# Substitutions in a minibinder against a Chitinophagaceae SCP domain-containing protein

The target was an SCP domain-containing protein from Chitinophagaceae, or possibly one domain of it.

Target sequence: MVIVMLPACRKENHIERTVKSEMLAAVNALRQSGCACGSTQMPAVKPLRWNDTLALAALAHARDMNANNYFSHISPGGTSPIQRAIMLGYSGKYVTENIAKGYTSIKPLMQAWLQSEEHCKAMMDSAQTAIGAANVNSYWVQEFGH

Starting binder sequence: QPEAYFSRRERELFEEFIRRYYPNAEFVVTLDPNGDAVLWVYENGNPILKIDRRGFKRFLRLYLKR

Co-folded model of the target and the binder:
């Protein structure tokens, strides 16, 4: 009998701690368990996958809001969330967006979005398959797509 | 040849923007069969974005040249 030497265990004992890893994990934790969005009980839904084009669209919007001192889904240049994504090469047809201002970390931000019925429903939408997110200073953007 | 399709100044603005999120991003220009240029963005060998000249010019005008 030949003894086969097994490969050493890989050190994958934590998720990369960045906006990407923390935001994706936080949203997918809600999606895995289900949650109440206002008076609506949202069932568990499939996890989202990270999409780099949506993340860069989120960064562009967060940067623009910060630089030009506005807070809106529609930029002063007239672009919507889906138009920003398409400009950067996004292949999907649908994008929805959550924005927030005044947060410096993900945990209190996620609590605030969870407690807002419309934002909560955006995170729990069963039709969405992808997420990208970013922040610039205290401006935060989530882009959900399919 | 890349500057014939994506000027050096415009690429520098775009690369600075991308590197805010992806500091190690690498950029490659390819031509499709019609000769139309596409800019590919890679992060640690993984493709993360591709953009054609139309999207690139519009994005620069609306978000990077203001």
């Amino acid at each position: 009998m030949v003894i086969v030497m097994l490969p050493a265990c890989r050190k994958e004992n934590h998720i990369e701690r960045t906006v990407k890893s923390e935001m994706l994990a936080a949203v997918n934790a809600l999606r895995q368990s289900g949650c109440a969005c206002g008076s609506t009980q949202m069932p568990a839904v499939k996890p989202l996958r990270w999409n780099d084009t949506l993340a860069l669209a989120a960064l562009a919007h967060a940067r623009d809001m910060n630089a030009n001192n506005y807070f809106s889904h529609i930029s002063p240049g007239g672009t919507s969330p889906i138009q920003r994504a398409i400009m950067l090469g996004y292949s999907g047809k649908y994008v929805t967006e959550n924005i927030a201002k005044g947060y410096t970390s993900i945990k209190p931000l996620m609590q605030a979005w969870l407690q807002s019925e419309e934002h909560c429903k955006a995170m729990m939408d069963s039709a969405q398959t992808a997420i990208g997110a970013a922040n610039v200073n205290s401006y935060w953007v989530q882009e959900f797509g399919h | 040849q890349p500057e014939a399709y994506f000027s050096r100044r415009e690429r520098e603005l775009f690369e600075e923007f991308i590197r805010r999120y992806y500091p190690n991003a690498e950029f490659v220009v390819t031509l499709d069969p019609n000769g139309d240029a596409v800019l590919w963005v890679y992060e640690n060998g993984n493709p993360i974005l591709k953009i054609d000249r139309r999207g690139f010019k519009r994005f620069l005008r609306l978000y990077l040249k203001r």

Every structure and every effect on binding described here was computed rather than measured.

## Asp32Glu

Binder Asp32, in the first strand, had no lasting contact with the target. Against the starting design, Asp32Glu was predicted to leave a far poorer binder. No reliable bound structure emerged, and the contacts did not explain why.

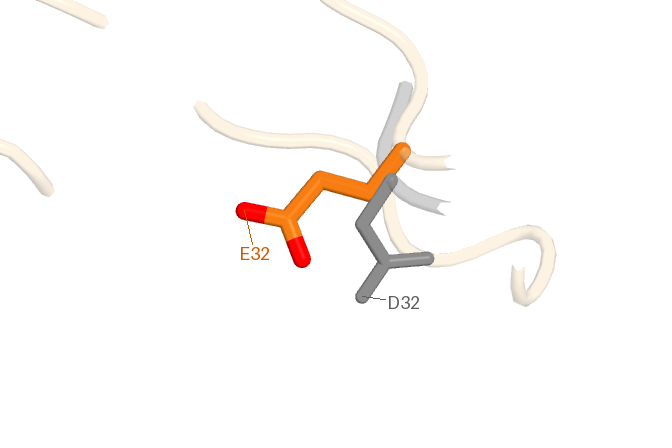
Asp32Glu overlaid on the earlier pose, with the old side chain gray and the new one orange; target residues, blue in close-ups, are too distant to appear. The close-ups each come from a single predicted structure, whose polar contacts are dashed; the text follows the consensus of the predictions, so the two can differ.

## Ile48His/Phe59Met

Binder Ile48, in the third strand, rested against target Asp52, while Phe59, in the second helix, met target Ala60, Met87 and Leu88. The mutant was likely a much poorer binder, with no dependable placement on the target. Either a polar histidine or a flexible methionine could have spoiled the packing.

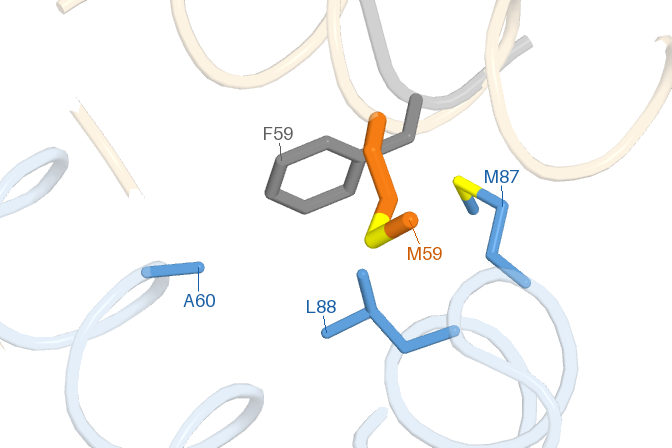
Phe59Met overlaid on the earlier pose, with target Ala60, Met87 and Leu88.

## Glu15Lys/Lys57Arg

Neither Glu15, in the binder's first helix, nor Lys57, in its second, touched the target consistently. The pair seemed to leave predicted affinity far lower. Docking became uncertain, for reasons the contacts did not reveal.

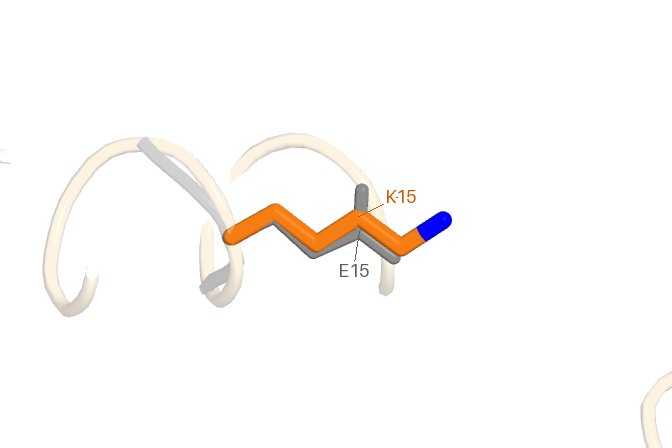
Glu15Lys overlaid on the earlier pose, with no target residue near enough to show.

## Leu49Ala

Binder Leu49, in the third strand, lay against target Leu56 and Leu88. Applied to the starting design, Leu49Ala yielded a much looser predicted binder. The complex could not be modelled reliably, perhaps because this particular design depended on that hydrophobic contact.

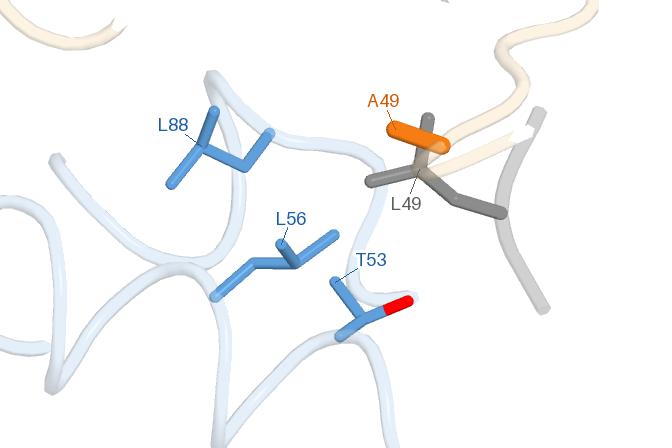
Leu49Ala with target Thr53, Leu56 and Leu88.

## Phe59Trp/Leu64Trp

In the binder's second helix, Phe59 sat against target Ala60, Met87 and Leu88, and Leu64 grazed target Arg63. With two tryptophans, the modelled interface became far weaker. No convincing arrangement was found; either bulky ring might have fitted badly.

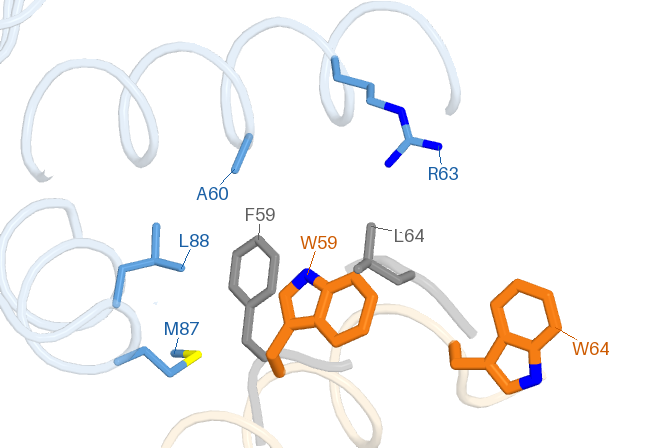
Phe59Trp/Leu64Trp overlaid on the earlier pose, with target Ala60, Arg63, Met87 and Leu88.

## Tyr5Arg

Binder Tyr5 occupied a loop without persistent target contact. Carrying Tyr5Arg, the binder was expected to bind much less readily. Its position on the target became doubtful, with no lost contact to account for it.

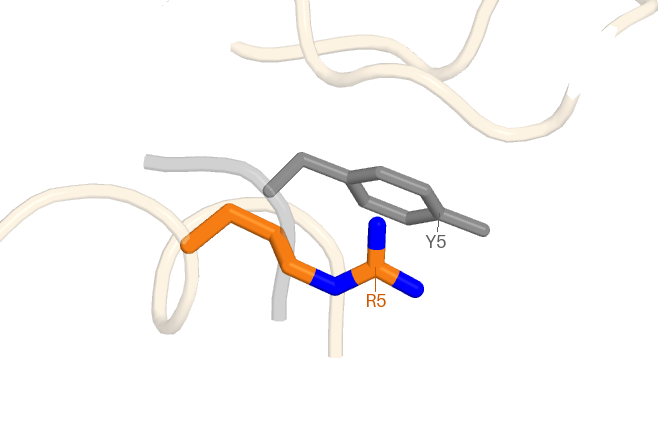
Tyr5Arg, with no target residue close enough to draw.

## Arg20Glu/Asn34Ser

Binder Arg20, in the first helix, held a positive charge near target Arg63, while loop residue Asn34 had no steady partner. The pair was predicted to leave a better binder and was carried forward. Glu20 formed a salt bridge with target Arg63 and leaned on target Leu59, whereas Ser34 stayed uninvolved. Turning repulsion into attraction was the plausible cause, although neither substitution was tested alone.

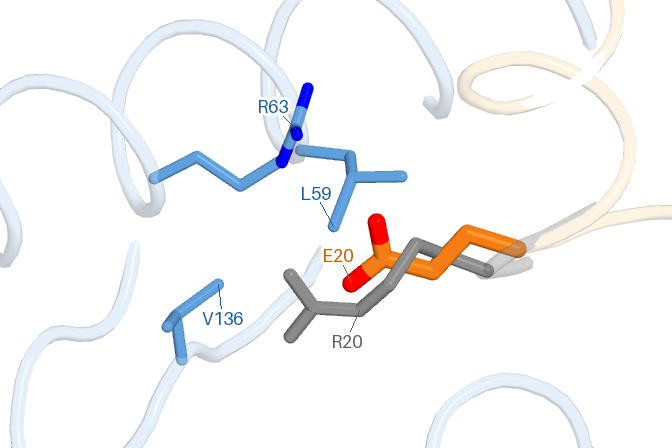
Arg20Glu with target Leu59, Arg63 and Val136.

## Ile18Leu/Lys65Arg

Binder Ile18, in the first helix, touched target Leu56, and Lys65, near the chain's end, made no regular contact. This mutant was likely a far poorer binder than the best design so far. It lacked a trustworthy bound structure. Leucine's different branching may have disturbed the fit, but the arginine could not be excluded.

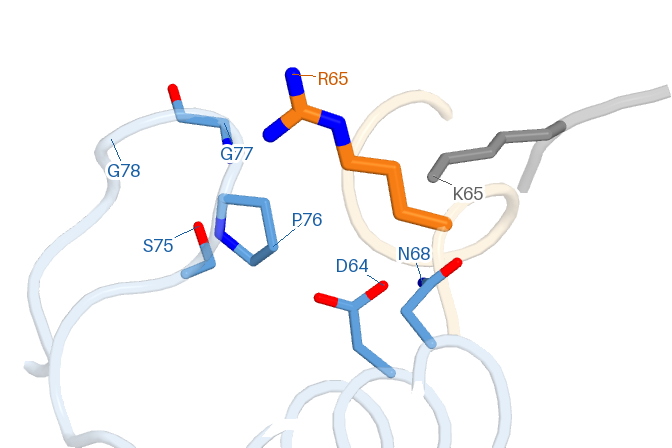
Lys65Arg overlaid on the earlier pose, with target Asp64, Asn68, Ser75, Pro76, Gly77 and Gly78.

## Tyr22His/Arg58Lys

Binder loop residue Tyr22 hydrogen-bonded to target Asp52 and lay against it and target Leu56. Arg58, in the binder's second helix, rested on target Met87. Together the substitutions appeared to lower predicted affinity sharply, leaving no clear binding mode. Histidine may have lacked tyrosine's reach, or lysine may have covered the methionine less well.

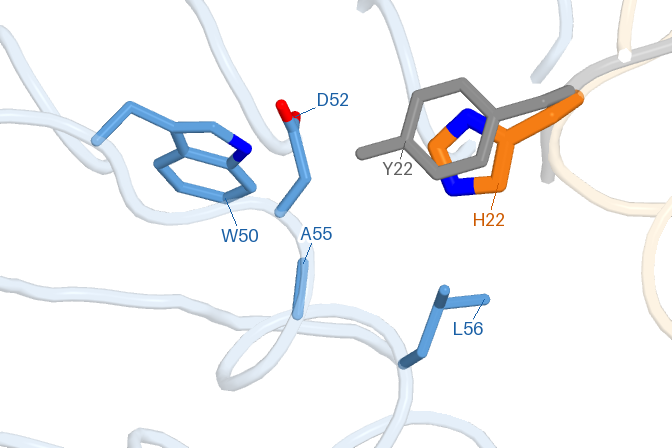
Tyr22His overlaid on the earlier pose, with target Trp50, Asp52, Ala55 and Leu56.

## Leu64Ala

Binder Leu64 only brushed target Arg63. Leu64Ala yielded a much looser predicted binder, without a reliable docked structure. So faint a contact hardly explained this; the leucine may instead have supported the binder's own fold.

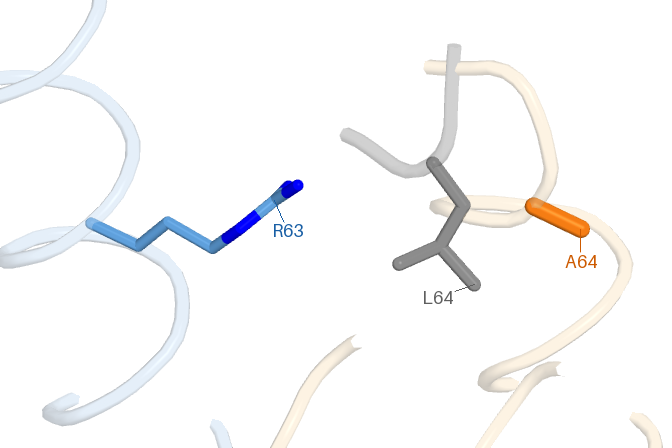
Leu64Ala with target Arg63.

## Tyr21Glu

Binder Tyr21, ending the first helix, nestled against target Trp50, Ala55, Leu59 and Ala134 and hydrogen-bonded to the backbone of target Ala133. Under Tyr21Glu, the computed interface became far weaker. No credible complex remained, probably because a charged carboxylate had replaced an aromatic ring on a largely nonpolar patch.

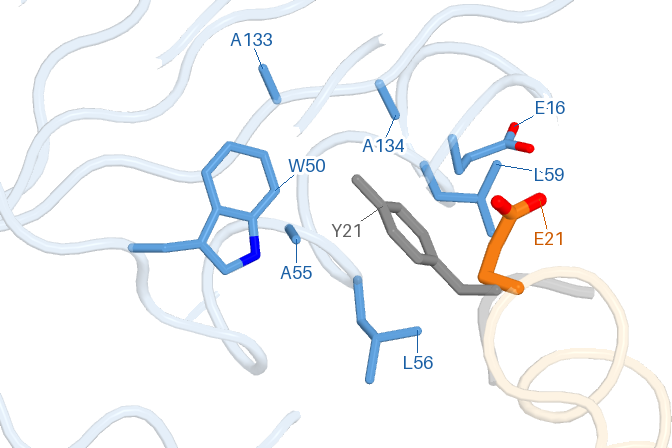
Tyr21Glu overlaid on the earlier pose, with target Glu16, Trp50, Ala55, Leu56, Leu59, Ala133 and Ala134.

## Tyr22Phe

Binder Tyr22 offered a ring to target Asp52 and Leu56 and a hydrogen bond to that aspartate. With Tyr22Phe, the binder was predicted to bind much less readily. Phe22 kept the packing but lost the bond. Binder Glu20 also lost contact with target Leu59, and binder Tyr21 its bond to target Ala133. The hydroxyl therefore seemed to anchor this stretch, consistent with the histidine mutant.

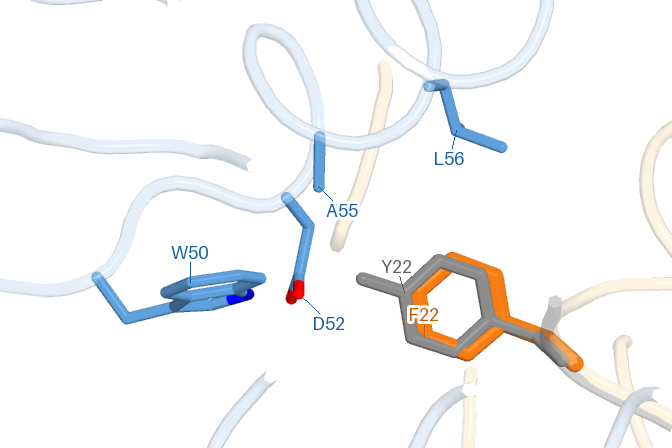
Tyr22Phe with target Trp50, Asp52, Ala55 and Leu56.

## Leu49Ala on the Arg20Glu/Asn34Ser background

In the best design so far, binder Leu49 touched target Leu88 but no longer target Leu56. Here Leu49Ala was predicted to give a better binder, and it was kept. Ala49 just skimmed target Thr53, Leu56 and Leu88. Binder Ile48 gained target Leu56, and binder Tyr22 and Pro23 reached target Glu16 and Asn13, respectively, while binder Ile51 left target Leu88.

The smaller side chain may have let the binder resettle. Since the same substitution had fared so badly in the starting design, its effect apparently depended on the surrounding sequence.

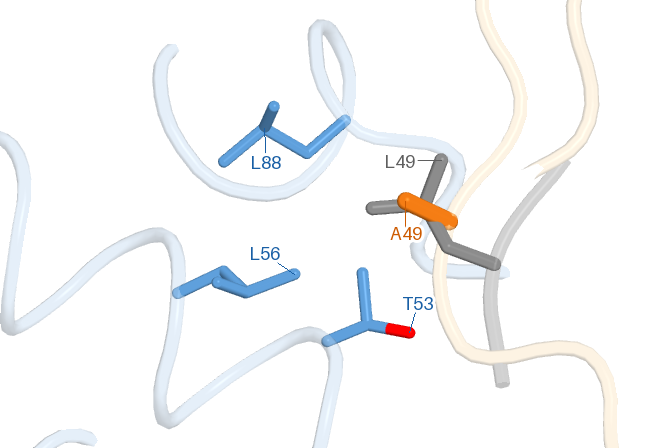
Leu49Ala with target Thr53, Leu56 and Leu88.

## Thr30Val

Binder Thr30, in the first strand, had no stable target contact. Thr30Val likely made a poorer binder than the best design so far. Val30 was equally uninvolved, so the contacts offered no explanation.

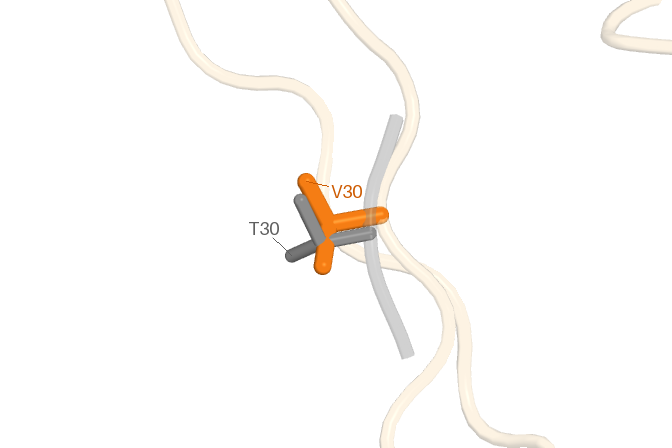
Thr30Val, with no target residue in range.

## Tyr21Phe/Tyr63Phe

Binder Tyr21 now lay against target Ile15, Glu16, Leu59 and Ala134, with backbone-involving hydrogen bonds to target Asn13 and Asn135. Tyr63, in the binder's second helix, met target Ala60, Asp64 and Arg84 and hydrogen-bonded to target Thr79. The pair seemed to leave predicted affinity about where it was, and was not kept.

The hydrogen bonds vanished, but Phe21 contacted target Glu16, Trp50, Ala55, Leu59 and Ala134, and Phe63 added packing against target Thr79 and Met87. The rings appeared to matter more than the hydroxyls, unless opposing effects cancelled.

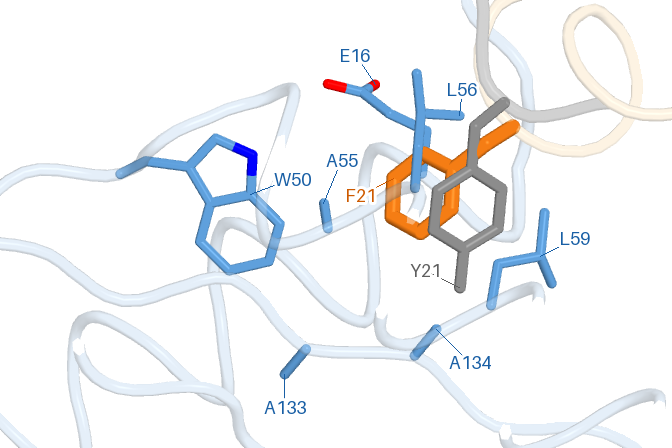
Tyr21Phe with target Glu16, Trp50, Ala55, Leu56, Leu59, Ala133 and Ala134.

## Ala37Gly/Gly55Asn

Neither Ala37, in the binder's second strand, nor Gly55, in its second helix, engaged the target steadily. The pair yielded a tighter predicted binder and was carried forward. Asn55 reached target Met87, while Gly37 remained out of contact. The recent contacts of binder Tyr22 and Pro23 with target Glu16 and Asn13 disappeared. Extra coverage of the methionine may have helped, though the glycine could also have contributed.

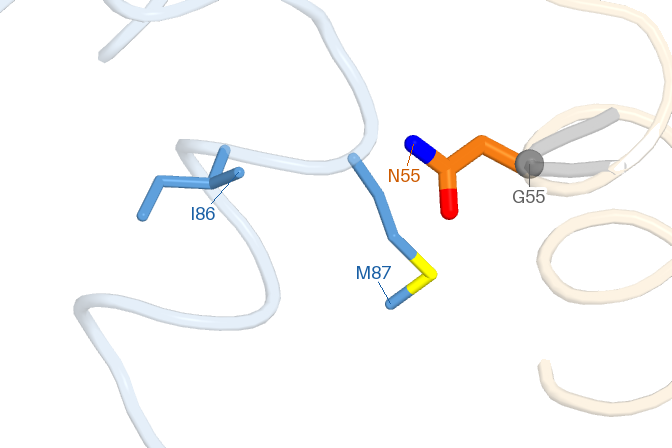
Gly55Asn with target Ile86 and Met87.

## Pro2Ala/Val28Glu

Binder Pro2, in the N-terminal loop, and Val28, in the first strand, both lacked lasting target contacts. Under these substitutions, the modelled interface became stronger, and both were kept. Neither new residue engaged the target, so any effect was presumably indirect. Binder Tyr21 gave up target Ala55 and its bond to target Ala133 for a bond to the backbone of target Asn135. Binder Pro23 regained target Asn13, and binder Asn24 hydrogen-bonded to the backbone of target Lys11.

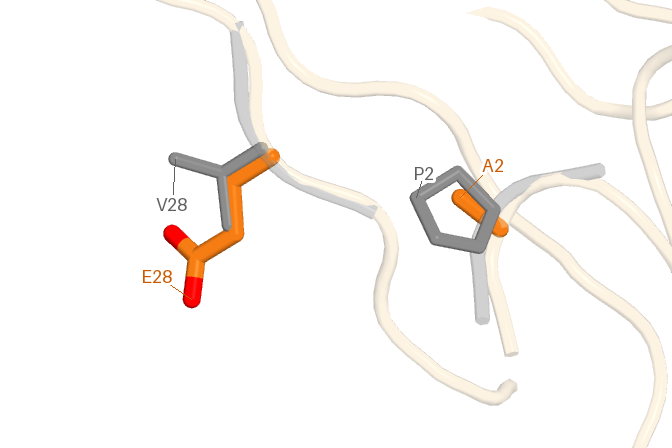
Pro2Ala/Val28Glu, with no target residue near enough to draw.

## The overall best design

The best design carried Pro2Ala/Arg20Glu/Val28Glu/Asn34Ser/Ala37Gly/Leu49Ala/Gly55Asn. It was predicted to bind far better than the starting design, with a confidently modelled interface.

Final binder sequence: QAEAYFSRRERELFEEFIREYYPNAEFEVTLDPSGDGVLWVYENGNPIAKIDRRNFKRFLRLYLKR

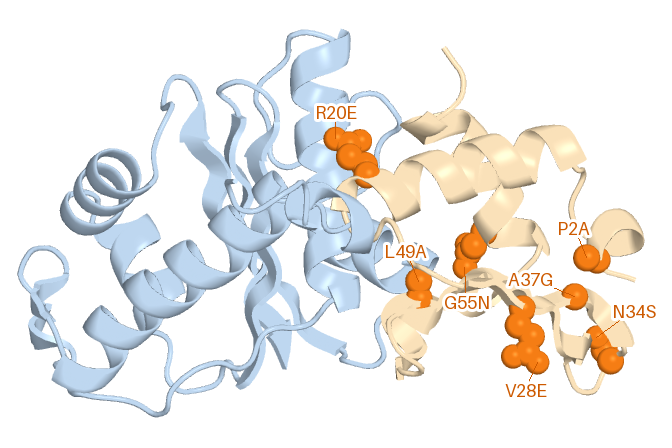
The final complex, with the target pale blue, the binder pale orange and side chains that differ from the start as orange spheres.

## What the target wants from a binder

The predictions favored hydrophobic coverage of target Leu56, Leu59, Ala60, Met87 and Leu88, supplied largely by binder Phe14, Phe17, Ile18, Ile48, Ile51 and Phe59. Binder Asn55 and Arg58 added contact with target Met87. They also favored an acidic residue at binder position 20 facing target Arg63, tyrosine at 22 bonding to target Asp52, and aromatic rings at 21 and 63, where phenylalanines were tolerated together. Alanine suited binder position 49 only after Arg20Glu/Asn34Ser.

The predictions argued against glutamate at binder position 21, removing the hydroxyl at 22 and trimming Leu64. Less directly, since each came with a second substitution, they disfavored a positive charge at 20 and replacing Ile18 or Phe59. Even binder residues away from the interface, such as Tyr5, Thr30 and Asp32, could not be assumed free to change.